# A minibinder against head completion nuclease

The target was head completion nuclease, possibly a single domain of it. Its binding site comprised a largely hydrophobic helix face, the proline- and lysine-containing loop leading into it, and a second loop nearby.

Target sequence: MGNYHQGKYRPQNPKKYKGDASNIVYRSSWERTFAKWCDLTESVLDWGSEEKCLWYYDPISKKKRRYFPDFIIRVRESDGLIVTRMVEIKPHKQVVGPPTNPKRKTKAWLNQVHTYVTNMAKWDAAREVCENRGWQFVIITEYELGLKKRK

Starting 70-residue binder: SPIKVKAGLLDQLMEIDFDKYTPDDRKLIFQLIRALNSMLKAQGPPDKAKDLLKEYEKDVAKDEAAEAAQ

Co-folded model of the target and the binder:
Amino acid sequence: MGNYHQGKYRPQNPKKYKGDASNIVYRSSWERTFAKWCDLTESVLDWGSEEKCLWYYDPISKKKRRYFPDFIIRVRESDGLIVTRMVEIKPHKQVVGPPTNPKRKTKAWLNQVHTYVTNMAKWDAAREVCENRGWQFVIITEYELGLKKRK
Amino acid sequence: SPIKVKAGLLDQLMEIDFDKYTPDDRKLIFQLIRALNSMLKAQGPPDKAKDLLKEYEKDVAKDEAAEAAQ
């Protein structure tokens, strides 16, 4: 999913960026696409990429760990209200998790379960932070990016 | 609304024939069972893995005692 297309995003509207606009790092083509949308979309008032972290409890390692959501954005909605969104970009298959009826429980399947558990713990913490702050937590997949159509 | 963990993943992990896995892989499997069980308990279902995890903890303690005796 464009996982190693790293680079620096050079904004057309650096004043919209919350942070050092000369050092906006993307780690995938999907993140670059979303950053471009934030930069060029008038209703996006400001945005940041990996600028804030939160703590979550990792139930696998039994340790508190930091998690940097991909973006935090402020958007003026059609009703005029301003909404803050914490954004995570992830493939749809990682959001739904691995199959609950695998033919065999391979190492690959176990690793997919590991990833799923970690993501669910992170996203639980992100949802709680957002609820406490009156923000929205959203996960953006290839469908929301317009890279794939649902039937 | 809260993100809900799929209970079927825990069921699949608990069906594993643990003797067919290396000690490192068994450690990972039980870490996943423990994590999923904890997350599912927070959602309100019964503690499905309680007895299985108790037996695993006992086996780990036995192995650690045997290593210390060497």

All structures and outcomes here were computed predictions, untested by experiment. In each round, a script applied swaps to the working design, the best so far. Initially, binder helix 1 lay along target residues V96 to W109, while helix 2 covered the target helix from L110 to A121 and reached target P59 and I60.

## The hydrophobic face

In round 1, the predicted effect of L13Y/Q31K/M39V was much weaker binding. Binder L13 had rested against target W109, Q31 against target I60, and M39 against target M120 and A121. The variant could not be placed reliably. Tyrosine may have been too bulky or valine too short, but no swap was isolated.

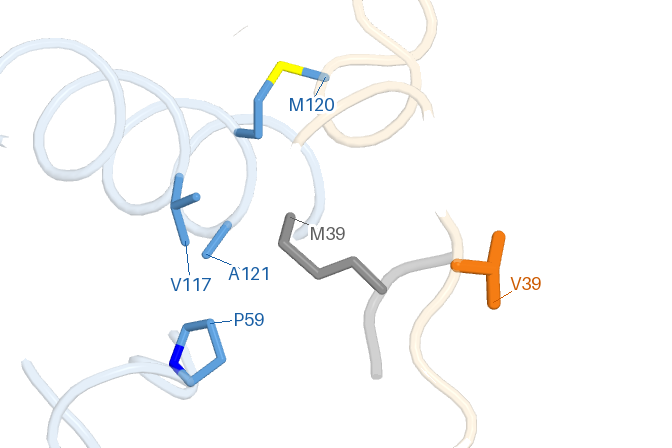
M39V overlaid on the earlier pose near target P59, V117, M120 and A121, with the old side chain gray, the new one orange and target residues blue. Dashes in these pictures mark polar contacts in a single prediction; the text counts only contacts that most of the models share.

For L13A/L28R in round 2, the predicted change in binding was a large decrease. Alanine removed most of the side chain that had met target W109, while arginine put a charge where binder L28 had grazed target N111 and H114. Either could explain why no dependable complex emerged.

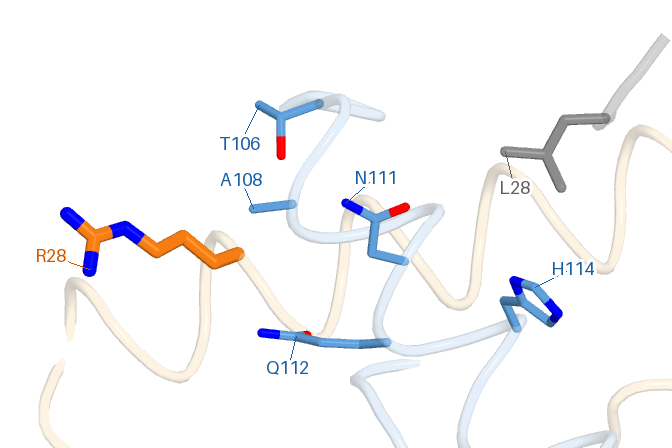
L28R overlaid on the earlier pose near target N111, Q112 and H114.

## The binder's connecting loop

With Y21R/S38A in round 3, the binder was predicted to bind far less strongly. Binder Y21 had hydrogen-bonded to the backbone of target K105, whereas S38 had no consistent partner. Arginine can also donate hydrogen bonds, so the contacts did not explain why the binder's placement became uncertain.

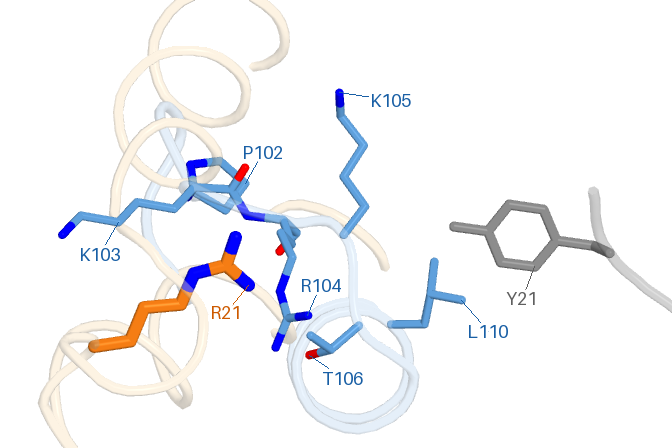
Y21R overlaid on the earlier pose near target R104, K105 and T106.

In round 4, the expected effect of G8R/Y21R was much weaker binding. Here the loop swap came with a long, charged side chain in helix 1, where binder G8 had only brushed target T100. No trustworthy arrangement showed what either arginine did.

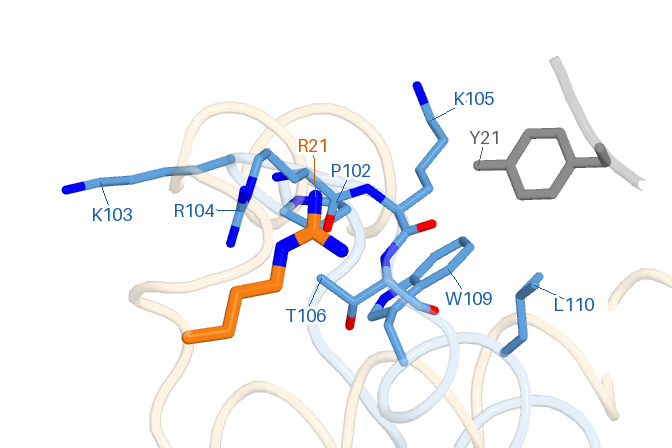
Y21R overlaid on the earlier pose near target K105, W109 and L110.

For S1E/I16D/D25E in round 5, the computed change was a large decrease in binding. Binder S1 had skimmed target R127, I16 had leaned on target K105, and D25 had formed a salt bridge with target K107. Although acids might seem suited to these basic partners, the binding geometry was left unresolved. Aspartate may have been a poor substitute for isoleucine against the lysine's hydrocarbon stem.

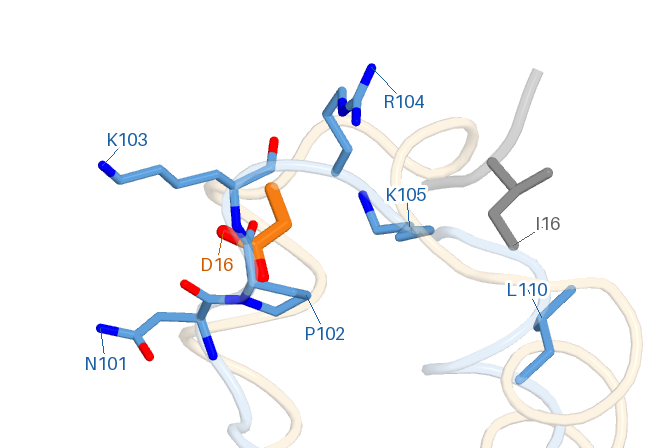
I16D overlaid on the earlier pose near target K103, R104 and K105.

## Packing along both binder helices

With L9A/Q31R in round 6, the binder was expected to hold far less tightly. Binder L9 had nestled among target P98, T100 and Y116, and Q31 had touched target I60. The variant found no convincing fit, perhaps because alanine left a gap or arginine brought charge against a nonpolar residue.

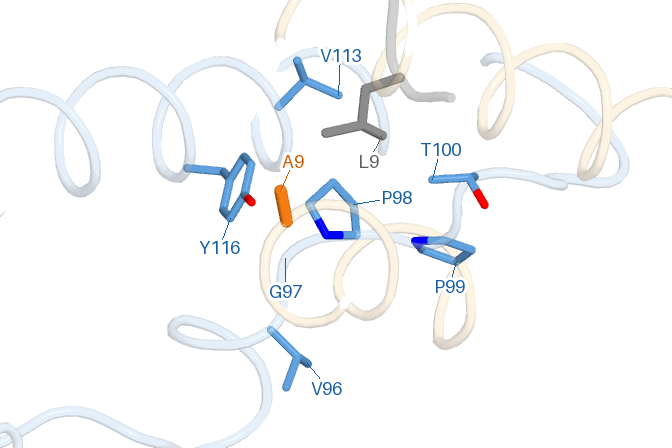
L9A overlaid on the earlier pose near target P98, T100 and Y116.

In round 7, the modelled result of V5W/L9T was much weaker binding. Binder V5, in marginal contact with target Y116 and M120, became a large aromatic residue, while L9 became shorter and more polar. Crowding and lost packing were both plausible, but the complex was too uncertain to distinguish them.

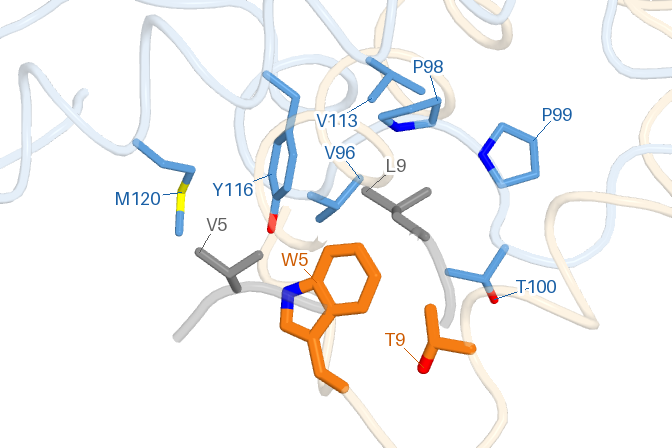
V5W/L9T overlaid on the earlier pose near target P98, T100, Y116 and M120.

For I16V/M39I in round 8, the predicted change was a decrease in binding. Binder V16 still met target K105, but I39 gave up target M120 and A121 and only grazed target P59 and V117. Binder I3 also lost target W123 and R127. This suggested that methionine's flexible reach suited position 39 better than a shorter, branched chain.

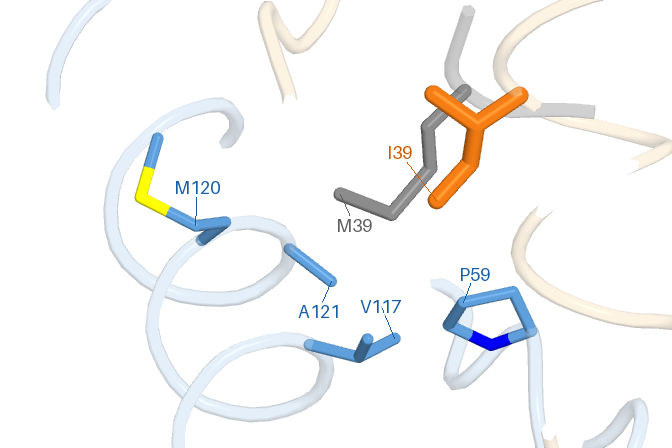
M39I beside target P59, V117, M120 and A121.

## Helix 1 and the target's proline-rich loop

With L9H/Q12K/I29L in round 9, the binder was predicted to bind much less strongly. Binder Q12 had hydrogen-bonded to target K105 and the backbone of target T100, and I29 had touched target L110. No reliable placement remained. Lysine may have been repelled by target K105, and histidine may have been too polar for leucine's niche.

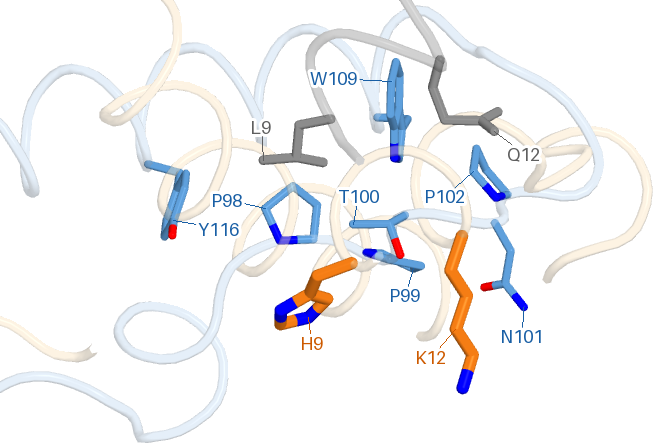
L9H/Q12K overlaid on the earlier pose near target P98, T100, W109 and Y116.

In round 10, the computed effect of G8S/Q12M/L13I was far weaker binding. Serine added a hydroxyl near target T100, methionine lacked the hydrogen-bonding amide of binder Q12, and isoleucine reshaped the surface facing target W109. The new contacts could not be established, leaving the cause open.

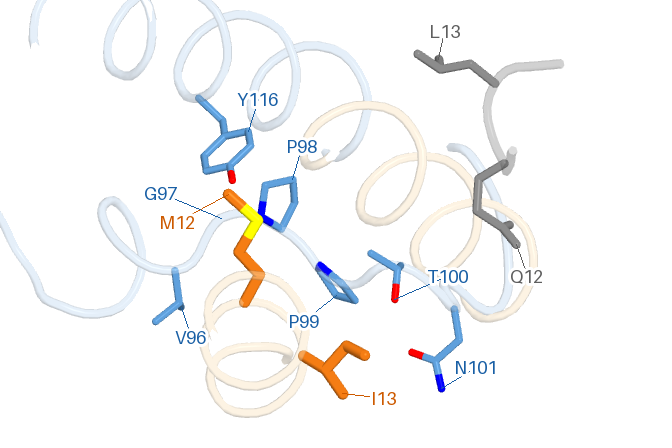
Q12M/L13I overlaid on the earlier pose near target P98, T100 and N101.

For I3F/L13P in round 11, the modelled change was a large drop in binding. Binder I3 had lain against target M120, W123 and R127, and L13 against target W109. The variant had no well-defined position on the target. Proline, which lacks a backbone amide hydrogen, may have distorted helix 1, though phenylalanine's bulk could also have contributed.

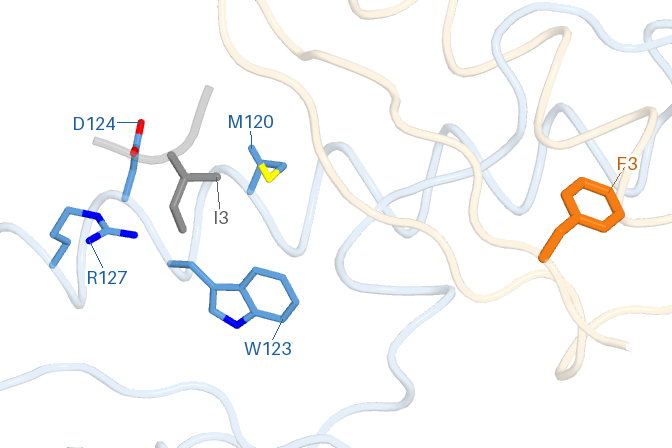
I3F overlaid on the earlier pose near target M120, W123 and R127.

With P2Q/Q12D in round 12, the binder was expected to bind about as strongly as before. Position 2 stayed out of the interface. Binder D12 still touched target T100, K105 and W109, with backbone-mediated hydrogen bonds to target N101 and K105. Binder K6 gained target G97 and Y116, while A35 lost target I60. The exchanges apparently balanced, and the swaps were not kept.

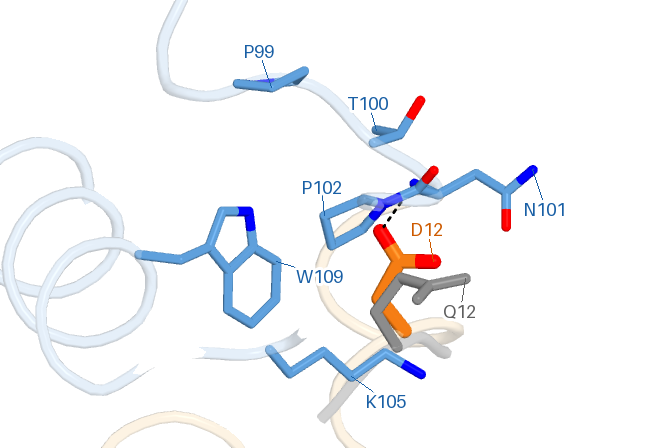
Q12D beside target T100, N101, K105 and W109.

## Helix 1 and the target helix

In round 13, the expected effect of K4Y/L13Y was much weaker binding. Binder K4 had made only glancing contact with target Y116 and M120, and L13 had sat against target W109. As with every replacement of L13, the complex became uncertain. That suggested a need for leucine's shape, although L13 was never changed alone.

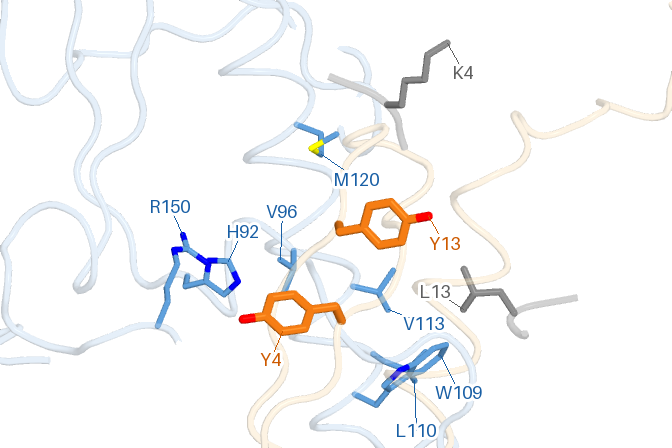
K4Y/L13Y overlaid on the earlier pose near target V96, W109, V113 and M120.

For I3M/K4E in round 14, the predicted change was a large increase in binding. Neither new residue kept a steady hold on the target, so position 3 gave up target M120, W123 and R127. Instead, binder V5 settled against target Y116, L9 reached target W109, and K6 moved from target V96 and T100 to M120. The benefit therefore seemed indirect, perhaps a reseating of helix 1, and could not be assigned to either swap. Both entered the working design.

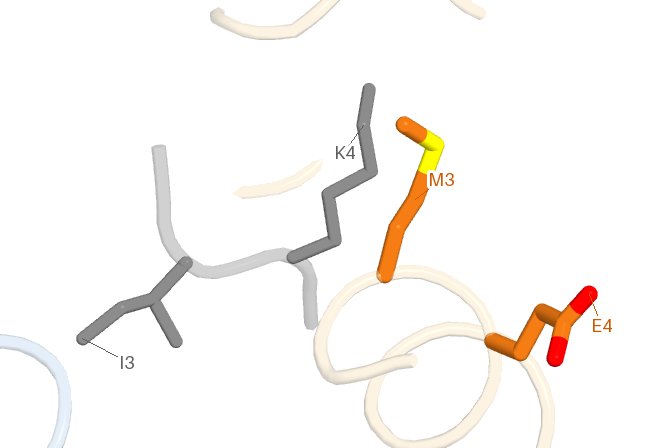
I3M/K4E with the old binder overlaid on the new pose and no target residue near enough to draw.

With L9Y/I16T in round 15, this new working design was predicted to bind far less strongly. Binder L9 had been surrounded by target P98, T100, W109, V113 and Y116, where tyrosine may not have fitted. Threonine also reduced the nonpolar surface offered to target K105. No credible binding mode emerged.

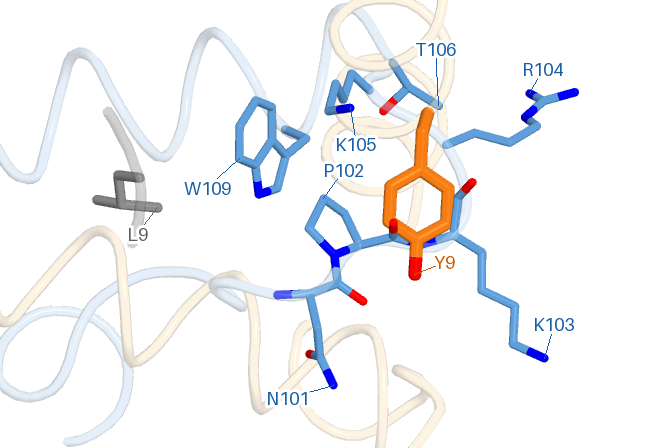
L9Y overlaid on the earlier pose near target P102, K105 and W109.

## Around target K105 and K107

In round 16, the predicted effect of G8R/Y21R/D51E was stronger binding. Binder R8 lay against target T100, R21 preserved the hydrogen bond to the backbone of target K105, and E51 in helix 3 remained outside the interface. Binder L28 gained target L110 and M39 gained target P59, while L9 lost target W109. All three swaps were carried forward.

The same arginines had fared badly in round 4. The presence of I3M/K4E may have let them fit, although a contribution from D51E could not be excluded.

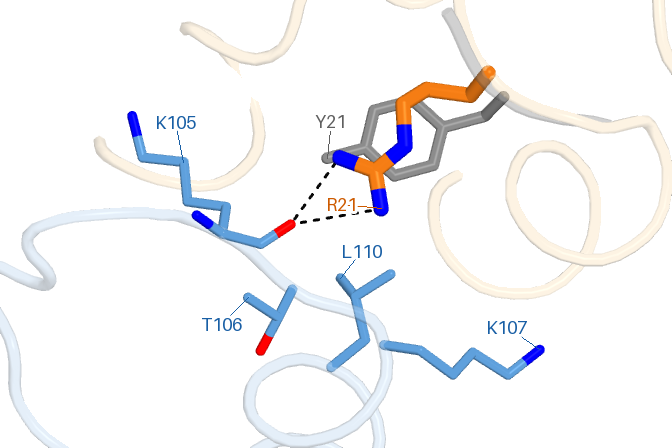
Y21R beside target K105, T106, K107 and L110.

For R21E/L28Y/L36M in round 17, the computed change was a decrease in binding. Binder Y28 added hydrogen bonds to target N111 and H114, and M36 retained target V117. However, E21 lost the bond to target K105, plausibly because a carboxylate cannot donate to a backbone carbonyl. Binder L9 also lost target V113, while Q31's packing and R34's hydrogen bond with target I60 disappeared. These losses apparently outweighed the new bonds.

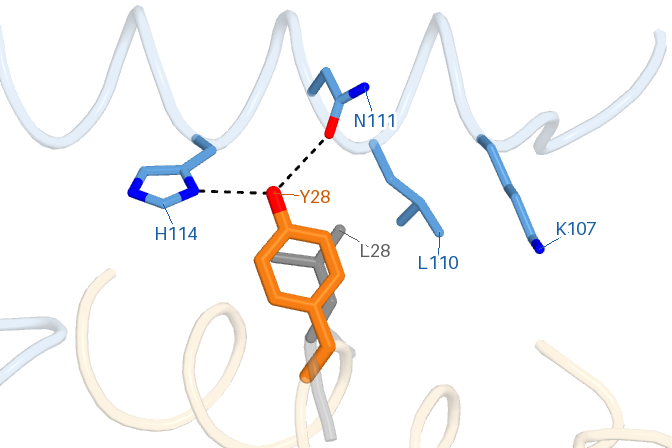
L28Y beside target K107, L110, N111 and H114.

With R21Y/D25K in round 18, the binder was expected to bind much less strongly. Tyrosine at binder position 21 had previously made the same backbone bond as arginine. Suspicion therefore fell more on D25K, which replaced the salt-bridge partner of target K107 with a like charge. The swaps were not separated, however, and the variant's placement was unreliable.

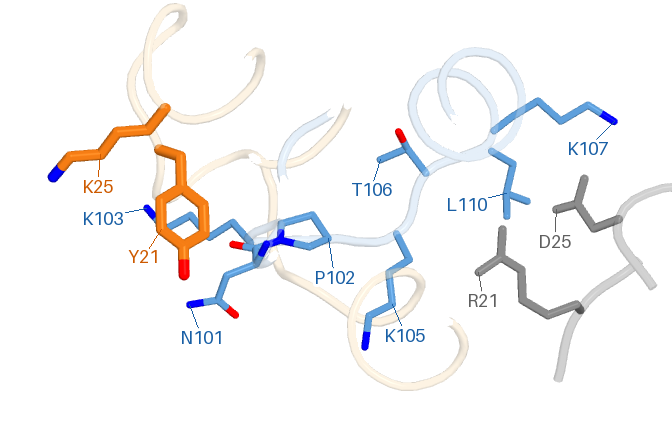
R21Y/D25K overlaid on the earlier pose near target K105, K107 and L110.

## The whole interface

The best design came from round 16. It carried I3M/K4E/G8R/Y21R/D51E, had a confidently modelled interface, and was predicted to bind far more strongly than the start.

Final sequence: SPMEVKARLLDQLMEIDFDKRTPDDRKLIFQLIRALNSMLKAQGPPDKAKELLKEYEKDVAKDEAAEAAQ

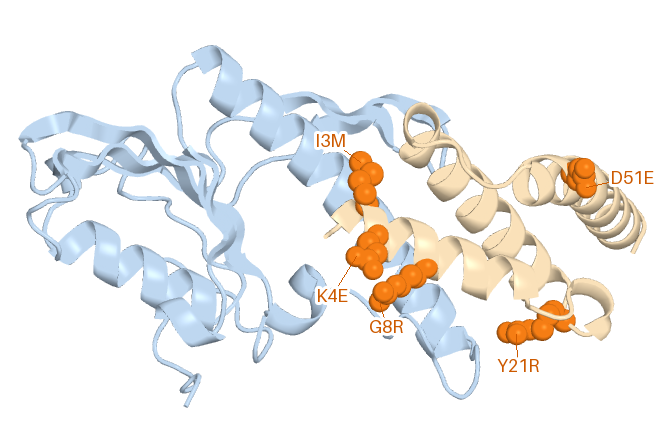
The final complex, with the target pale blue, the binder pale orange and side chains differing from the start as orange spheres.

The predictions favored an aliphatic center on the binder: L9 against target P98, V113 and Y116, L13 against target W109, and the long M39 against target P59, M120 and A121. Binder L28, I29, L32 and L36 covered the target helix from L110 to V117, while Q31 and A35 met target I60. Near the binder's N-terminus, the preferred arrangement left positions 3 and 4 free, with V5 on target Y116.

At the rim, the predictions favored complementary charges, pairing binder K6 with target D124, E15 with target K105, and D25 with target K107. Target K105 also appeared to suit a nonpolar binder residue at 16, a hydrogen-bond donor at 21, and glutamine or aspartate at 12. Arginines at binder positions 8 and 21 were favored only alongside the other retained swaps.

Disfavored designs replaced binder L9 or L13, shortened M39, made position 16 polar, or put lysine at 12 or 25 near the target's lysines. Because swaps always came in groups, each of these preferences remained an inference.